# What a binder needs to hold a putative pterin-4-alpha-carbinolamine dehydratase

The target is a putative pterin-4-alpha-carbinolamine dehydratase from Capsulimonas corticalis.

Target sequence: MISDRENLGMMISTVSFDAIKEGDSRMRYPTLTEAEIEEHLQRVPMWTRDGNMLVRTFQFKDFIQALQFVNQAAETAESINHHPDIDIRYNKVTFRLTTHDSGGLTIHDFELAAASDDFADTILG

Starting binder sequence: QRLGFYRLVIYLLSTMLIDIEIIPAEDDDDGDYDLIVYAKTKKGKRLRMTFNYEKMSLRIRYEQ

A model of the two together, with the target as the first chain:
Amino acid sequence: MISDRENLGMMISTVSFDAIKEGDSRMRYPTLTEAEIEEHLQRVPMWTRDGNMLVRTFQFKDFIQALQFVNQAAETAESINHHPDIDIRYNKVTFRLTTHDSGGLTIHDFELAAASDDFADTILG
Amino acid sequence: QRLGFYRLVIYLLSTMLIDIEIIPAEDDDDGDYDLIVYAKTKKGKRLRMTFNYEKMSLRIRYEQ
Repeated sequence: MISDRENLGMMISTVSFDAIKEGDSRMRYPTLTEAEIEEHLQRVPMWTRDGNMLVRTFQFKDFIQALQFVNQAAETAESINHHPDIDIRYNKVTFRLTTHDSGGLTIHDFELAAASDDFADTILG
Repeated sequence: QRLGFYRLVIYLLSTMLIDIEIIPAEDDDDGDYDLIVYAKTKKGKRLRMTFNYEKMSLRIRYEQ
């Protein structure tokens, strides 16, 4: 599919209108208690807590692996309608998770953290 | 060159994005980025990407 690379320039200047309208935005989940946060952190031991955020920096072999990881994680984030802050620096990807609408950490943050760990494990093999 | 790098990154991420708008950084910005990209996910969630070529860095922030 060599044409996909050349079509990127056209996609940048043109708009695709295939977006699915979201009508279920949505219930707000309560923030987790400190005890619940501590319990969930045990299931994602590579993540650290920074106030109301979960933070992990993933390290990959190169920039391409980092982008592959971001693509997979972004797909999951979209499917569950819960998105991380993402910082990519060459082969390192930092995810910061919080539930902005709730003002703190919810179960959604931990679900995305666990899924992200699985994607990274698969890429790193 | 820099535009080729940015196009590659956007291409790799583009299966999830629509309504892509690319804005170069202005001269008097604080220098954290060379390029801003606004876009939407397929479900309509807006996001902003900022690129810095020298650092090979990309920041992605979704609108709440």

Every structure and every binding outcome below was computed from predicted interfaces; none has been measured in the laboratory.

## 1. I10A and Y62W

The first candidate combined I10A in the binder's helix 1 with Y62W in its strand 4, and it was predicted to bind far more weakly than the starting design, which remained the baseline. I10 had no steady contact with the target, before or after. Y62 lay against the target's H83; W62 kept that contact and added a side-chain H-bond to the backbone of P84. The binder also shifted, however. V9 came away from F63, and L12 lost both L67 and its backbone H-bond to N71. A likely reading is that the new contact at the strand did not repay the nonpolar contact lost along the helix. The two mutations cannot be separated.

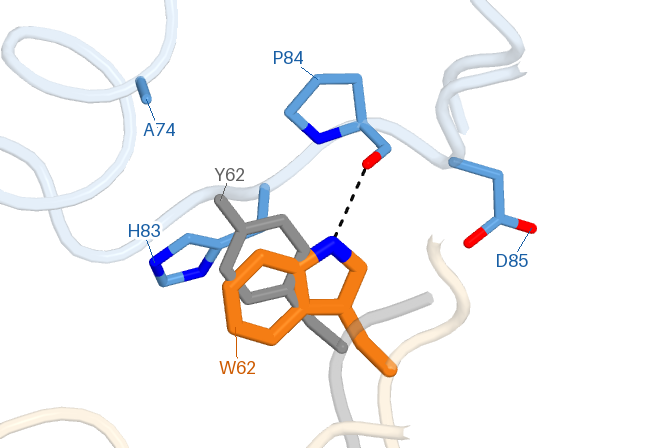
Close-up of Y62W with target residues A74, H83, P84 and D85; the old side chain is gray, the new one orange and the target blue. The close-ups each come from a single predicted structure, whose polar contacts are dashed; only those that persist from model to model count as bonds in the text.

## 2. L12Y and Q64R

With L12Y in helix 1 and Q64R in the loop at the end of the chain, the candidate scored level with the baseline, which stayed in place. L12 had rested on the target's L67, with a backbone H-bond to N71. Y12 kept both and reached I64 as well. At the other end, R64 sat against H100 just as Q64 had. Tyrosine is larger than leucine yet still largely nonpolar, which probably explains why it fitted here without harm.

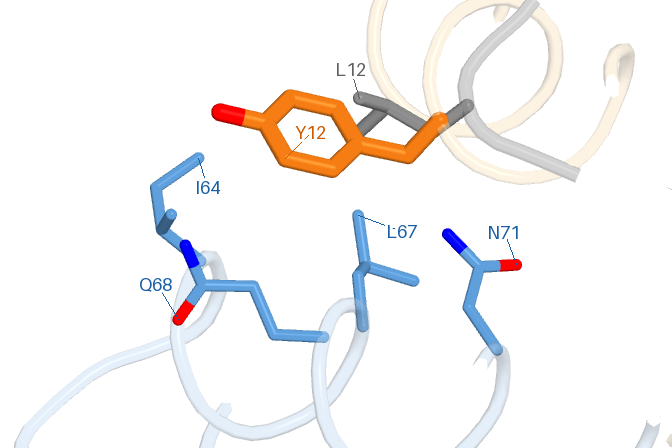
Close-up of L12Y with target residues I64, L67, Q68 and N71.

## 3. R7H and R59F

R7H in helix 1 and R59F in strand 4 gave a candidate that underperformed the baseline in silico, so neither was kept. Position 7 had no steady target contact with either residue. R59 had formed a salt bridge with the target's D87. F59 instead lay against D85, I86 and D87, and nearby R61 lost its own salt bridge with D87 and its H-bond to the backbone of I86. Phenylalanine carries no charge, so it probably could not replace what arginine offered this acidic stretch.

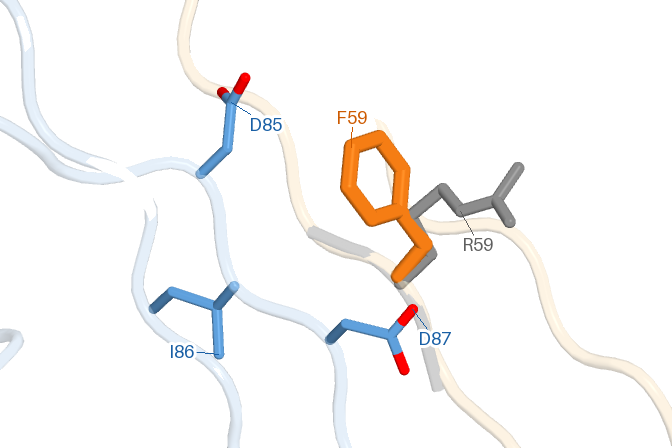
Close-up of R59F with target residues D85, I86 and D87.

## 4. F5M, I18T and S57L

This candidate carried F5M in helix 1, I18T in a loop and S57L in strand 4. The modelled interaction was about as strong as the baseline's, and the baseline was unchanged. M5 held F63, as F5 had, and added Y90. Position 18 had no steady contact either way. S57 had made only slight contact with I88 and R89, whereas L57 lay more firmly against D87 and R89. Against these gains, the binder shifted and M56 lost its backbone pairing with Y90. Gains and losses may have offset each other, though the contacts cannot prove it.

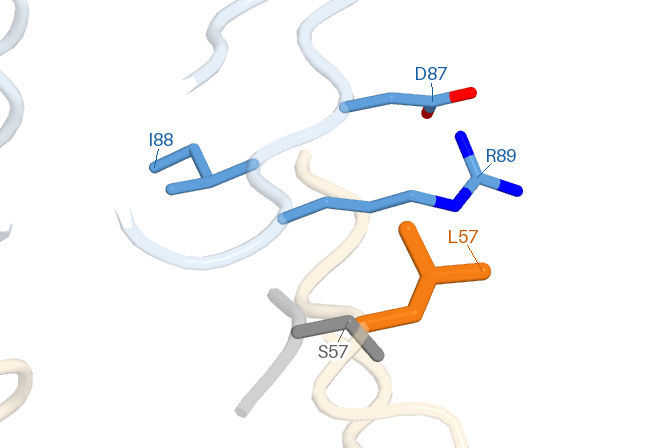
Close-up of S57L with target residues D87, I88 and R89.

## 5. L8K and K55N

L8K in helix 1 and K55N in the loop before strand 4 together left the predicted binding much as it was, and the baseline stood. L8 had no steady target contact in this design, and K8 only grazed L67. K55 had lightly touched R89 and Y90; N55 settled against R89 instead. With so little contact at stake, a small effect is unsurprising.

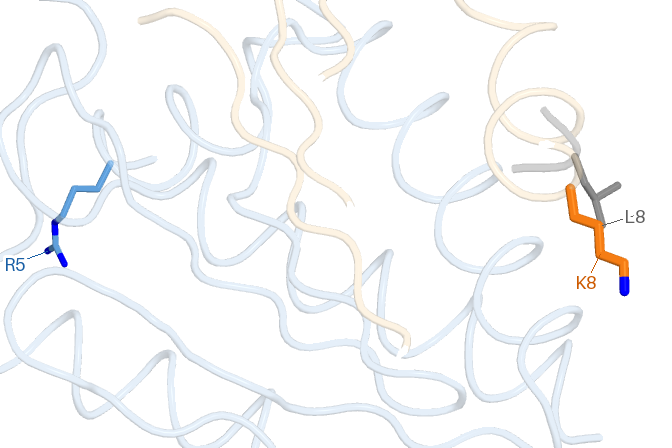
Close-up of L8K with target residue R5.

## 6. K42M and R61K

Pairing K42M, in a loop, with R61K, in strand 4, produced a candidate predicted to bind more weakly than the baseline, which was retained. Position 42 made the same faint contact with E78 before and after. R61 had formed salt bridges with the target's D85 and D87 and a side-chain H-bond to the backbone of I86. K61 kept only its contact with D85. Lysine is also positively charged, so charge alone was apparently not enough; arginine's larger, multiply H-bonding head group may have suited this spot better.

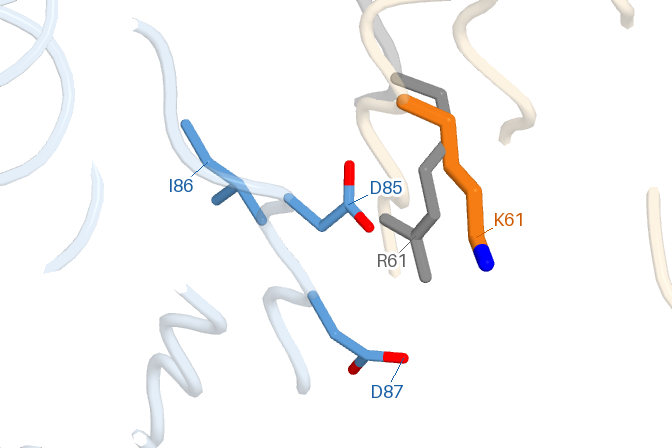
Close-up of R61K with target residues D85, I86 and D87.

## 7. K45N and K55A

The candidate with K45N in strand 3 and K55A in the loop before strand 4 scored about the same as the baseline, and neither mutation was carried forward. K45 had rested on the target's H83. N45 stayed there and gained an H-bond to E78. A55 kept a light touch on R89 but lost Y90. Asparagine is polar and uncharged, so it can sit beside an acidic residue without repulsion, which may be why the swap was tolerated.

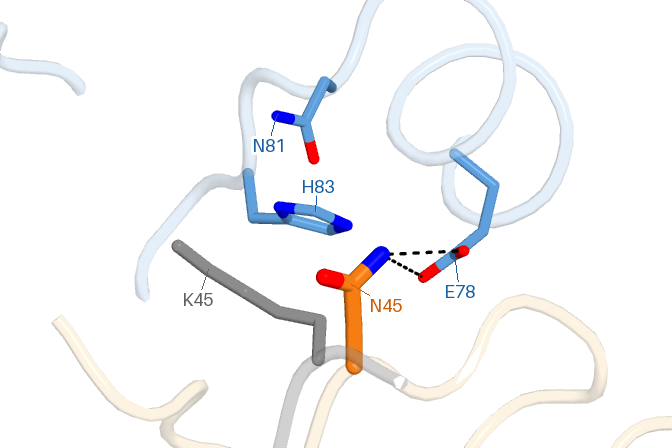
Close-up of K45N with target residues E78, N81 and H83.

## 8. L12I, D19W and Y62D

L12I in helix 1, D19W in a loop and Y62D in strand 4 made a candidate that scored far below the baseline, which was kept. In the baseline, L12 covered L67 and had a backbone H-bond to N71, D19 had no steady contact, and Y62 lay against H83. The prediction did not settle on a trustworthy arrangement for the new complex, so its contacts cannot be read and no single mutation can be blamed.

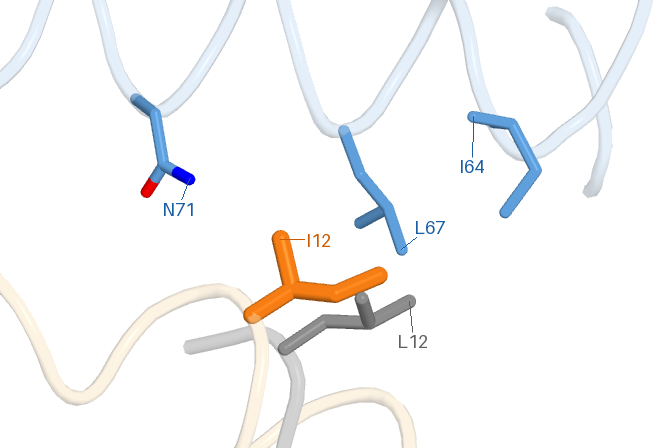
Close-up of L12I with target residues I64, L67 and N71.

## 9. K43Q, K55Q, S57I and Y62M

Here K43Q and K55Q, both in loops, joined S57I and Y62M in strand 4. The candidate was predicted to bind far more weakly, and the baseline did not move. K43 had gripped E78 through a backbone H-bond and a side-chain H-bond to E78's backbone; Q43 kept only the second. Q55 gained a backbone H-bond to R89, I57 rested on R89, and M62 stayed on H83. Elsewhere, K45 lost H83 and M56 lost its backbone pairing with Y90. Removing lysine's positive charge beside acidic E78 may have contributed, but four changes at once leave the cause open.

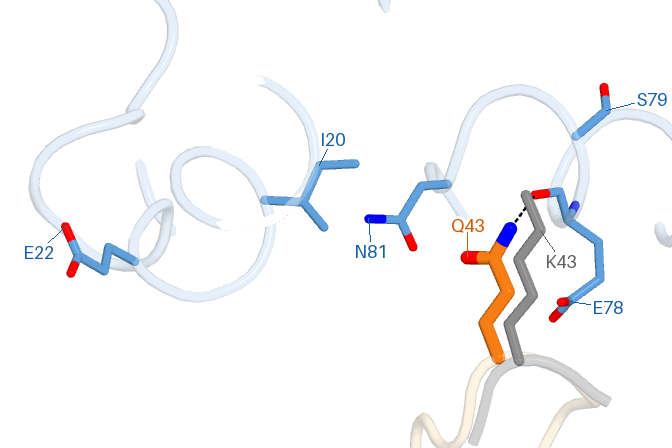
Close-up of K43Q with target residues I20, E22, E78, S79 and N81.

## 10. Y11M, K45D and L58I

Y11M in helix 1, K45D in strand 3 and L58I in strand 4 gave a candidate that scored below the baseline, so all three were dropped. Position 11 had no steady contact in either version. D45 still lay against H83, but its negative charge now sat close to that of E78. I58 kept its backbone pairing and side-chain contact with I88 and added F63. The likeliest weak point is the repulsion between D45 and E78, although the binder also shifted and the mutations were not tested apart.

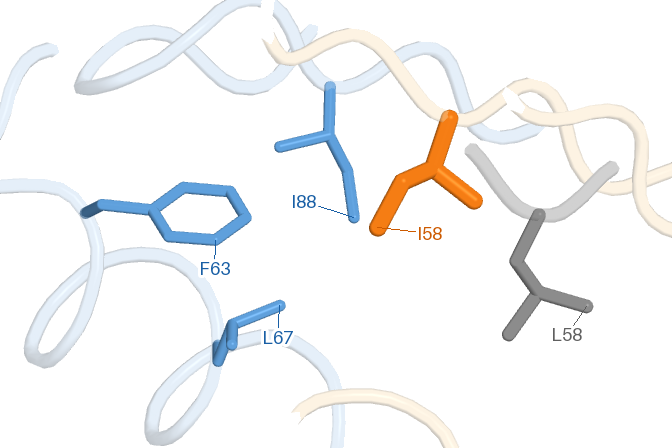
Close-up of L58I with target residues F63, L67 and I88.

## 11. L12Y, M16L and S57L

This candidate brought together L12Y and M16L in helix 1 and S57L in strand 4. It outperformed the baseline in silico and became the new baseline, carrying all three mutations. Y12 again covered I64 and L67 and kept the backbone H-bond to N71. L16 held N71 and E75 but gave up M16's contact with A74. L57 replaced serine's slight contact with firmer contact on D87 and R89. Added nonpolar surface at 12 and 57 may have helped. Both mutations had appeared earlier, in other company, without a gain, so the credit belongs to the set.

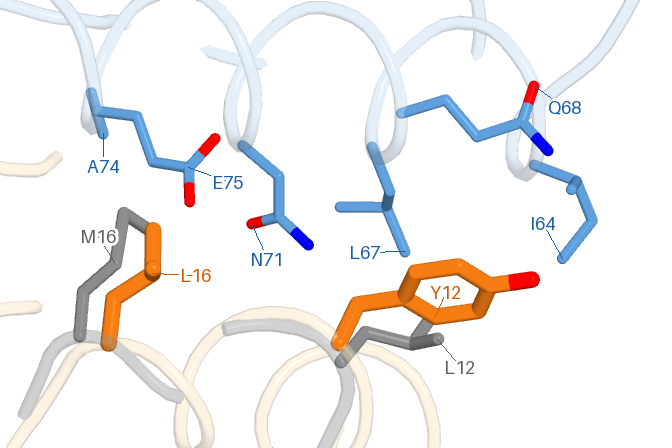
Close-up of L12Y and M16L with target residues I64, L67, Q68, N71, A74 and E75.

## 12. L8T and Q64R

L8T in helix 1 and Q64R in the end loop were added to the new baseline, and the predicted strength hardly changed; neither was kept. In this baseline, L8 touched F63, I64 and L67, while the smaller T8 reached only F63. R64 stayed on H100, as Q64 had. The lost contact at position 8 evidently mattered little to the prediction, or was offset in a way the contacts do not show.

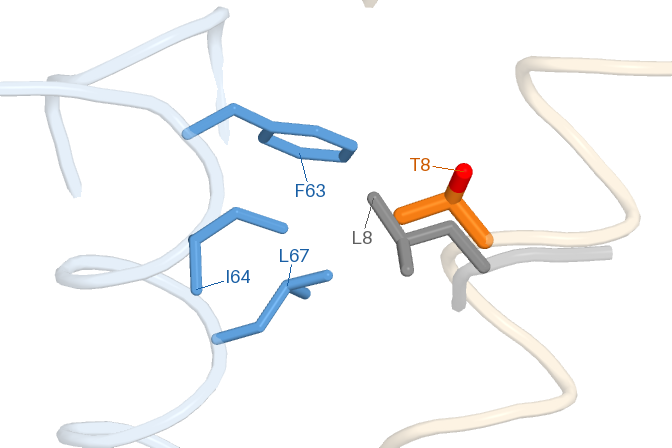
Close-up of L8T with target residues F63, I64 and L67.

## 13. I10M and Q64R

The candidate with I10M in helix 1 and Q64R in the end loop was predicted to bind more tightly, and both mutations entered the baseline. Neither changed its own contacts: position 10 still had no steady one, and R64 remained on H100. The differences lay nearby, where Y12 gained Q68 and L13 gained V70 and N71, while V9 lost L67. M10 may have altered how the helix settled, but that is a tentative inference, since the pair was not split.

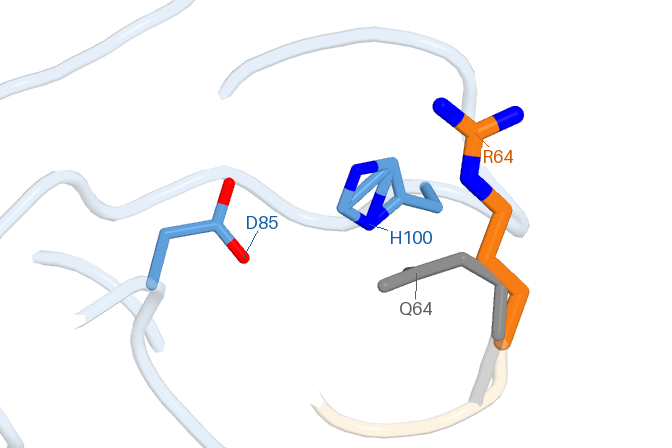
Close-up of Q64R with target residues D85 and H100.

## 14. Q1D, F5M, S14G and T15G

Q1D at the start of the chain, with F5M, S14G and T15G in helix 1, gave a candidate that scored above the baseline and replaced it, all four mutations included. M5 kept F5's contact with F63. Positions 1 and 14 had no steady contact, and G15 lost only a faint touch on N71. Around them, V9 and L13 gained L67, and M56 gained F63. Glycine usually loosens a helix, so the improvement is not obvious from the sequence, and the contacts do not show which mutation mattered.

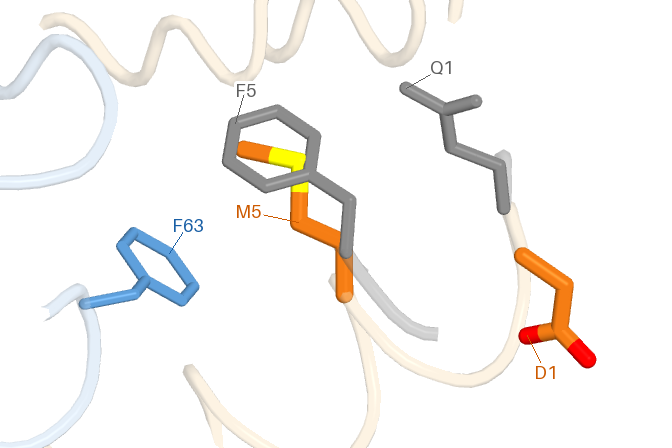
Close-up of F5M and Q1D with target residue F63.

## 15. L8T and Y53F

L8T in helix 1 and Y53F in a loop left the candidate level with the baseline, which was not replaced. L8 had touched F63 and I64; T8 kept only F63. Position 53 had no steady target contact. As before, trimming the side chain at position 8 cost little in the prediction.

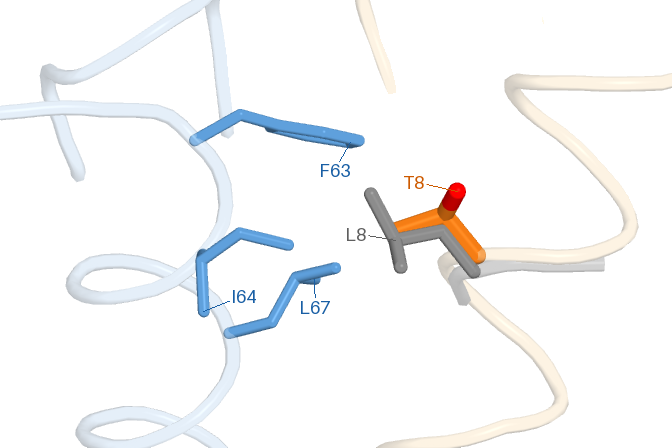
Close-up of L8T with target residues F63, I64 and L67.

## 16. Y6F, L8T and Y53F

Adding Y6F, in helix 1, to the same L8T and Y53F pair again gave about the baseline's predicted strength, and nothing was carried forward. Position 6 had no steady target contact as tyrosine or phenylalanine, and T8 again kept F63 but not I64. Since this candidate differed from the previous one only by Y6F, that mutation appears close to neutral in this setting.

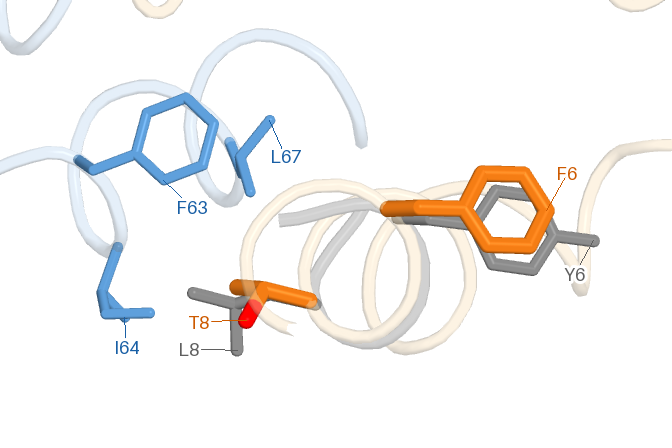
Close-up of L8T and Y6F with target residues F63, I64 and L67.

## 17. L13S, K45R and L57M

L13S in helix 1, K45R in strand 3 and L57M in strand 4 made a candidate whose modelled interaction was far weaker, and the baseline held. L13 had covered L67, V70 and N71; S13 had no steady contact. R45 stayed on H83 and added H-bonds to N81 and H83, while M57 moved from R89 to D87. V9 also lost F63 and L67, and Y12 lost I64. Small, polar serine probably fits poorly where leucine had covered nonpolar residues, though the three mutations were tested only together.

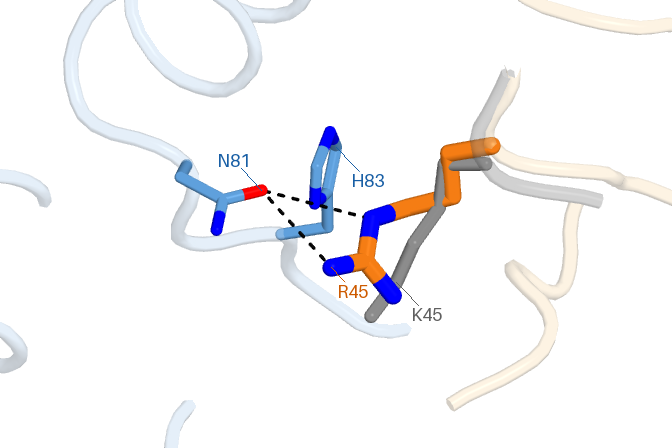
Close-up of K45R with target residues N81 and H83.

## 18. Y12L, L13F and L16D

Y12L, L13F and L16D all fell in helix 1, and the candidate was predicted to bind far more weakly than the baseline, which stayed as it was. L12 made only light contact with L67, V70 and N71, without Y12's backbone H-bond to N71. F13 had a backbone H-bond to N71 and touched A74, but lost L67 and V70. D16 lost N71. M5 and V9 also came away from F63, and V9 from L67. Disturbing neighbouring positions probably upset the helix's nonpolar contact as a whole.

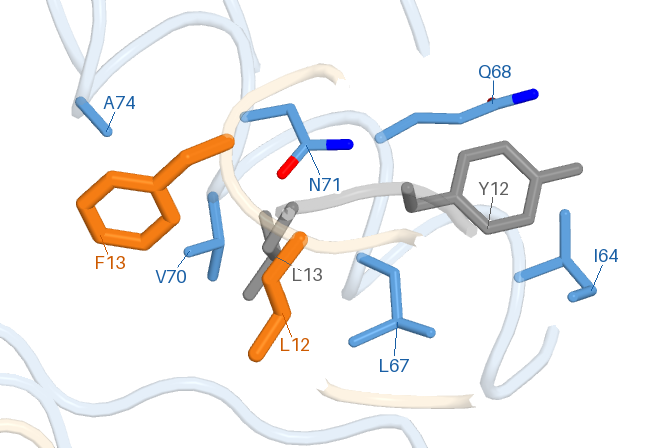
Close-up of Y12L and L13F with target residues I64, L67, Q68, V70, N71 and A74.

The best design overall was therefore the baseline set by Q1D, F5M, S14G and T15G on top of L12Y, M16L, S57L, I10M and Q64R. It was predicted to bind far more tightly than the starting design.

Final binder sequence: DRLGMYRLVMYYLGGLLIDIEIIPAEDDDDGDYDLIVYAKTKKGKRLRMTFNYEKMLLRIRYER

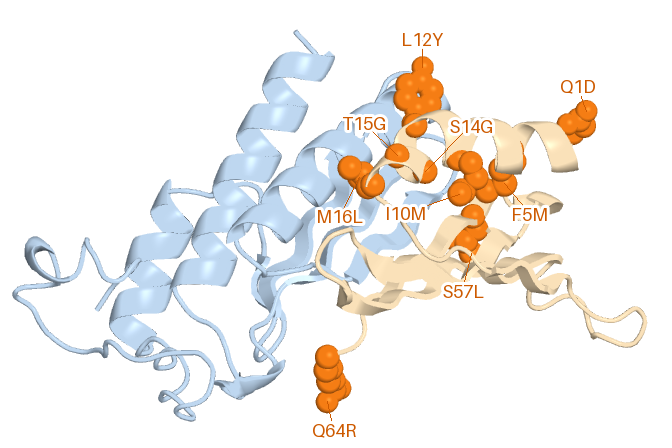
The whole final complex, with the target pale blue, the binder pale orange and the side chains that differ from the start shown as orange spheres.

## What this target wants from a binder

The predictions favor a binder with two working surfaces. The first is a largely nonpolar face on helix 1, where positions 5, 8, 9, 12, 13 and 16 meet the target's F63, I64, L67, V70 and N71. Methionine or phenylalanine served at 5, and tyrosine worked well at 12. Leucine is the safer choice at 13, since serine and phenylalanine appeared only in much weaker candidates. Leucine also suited 16, where aspartate appeared in a failure. Position 8 was forgiving.

The second surface is strand 4. Its backbone pairs with the target's strand at I86, I88 and Y90, and its arginines at 59 and 61 face D85 and D87. The predictions favor keeping both arginines: phenylalanine at 59 and lysine at 61 each came with weaker predicted binding. Leucine at 57 was part of an improvement. Tyrosine at 62 is worth keeping, because tryptophan, aspartate and methionine there all came in much weaker candidates, though never alone.

Near E78, lysine at 43 looks useful, and position 45 accepted lysine or asparagine, while an acidic residue there risks repulsion. Most of these mutations were tested in groups, so the lessons are leads to test singly rather than settled rules.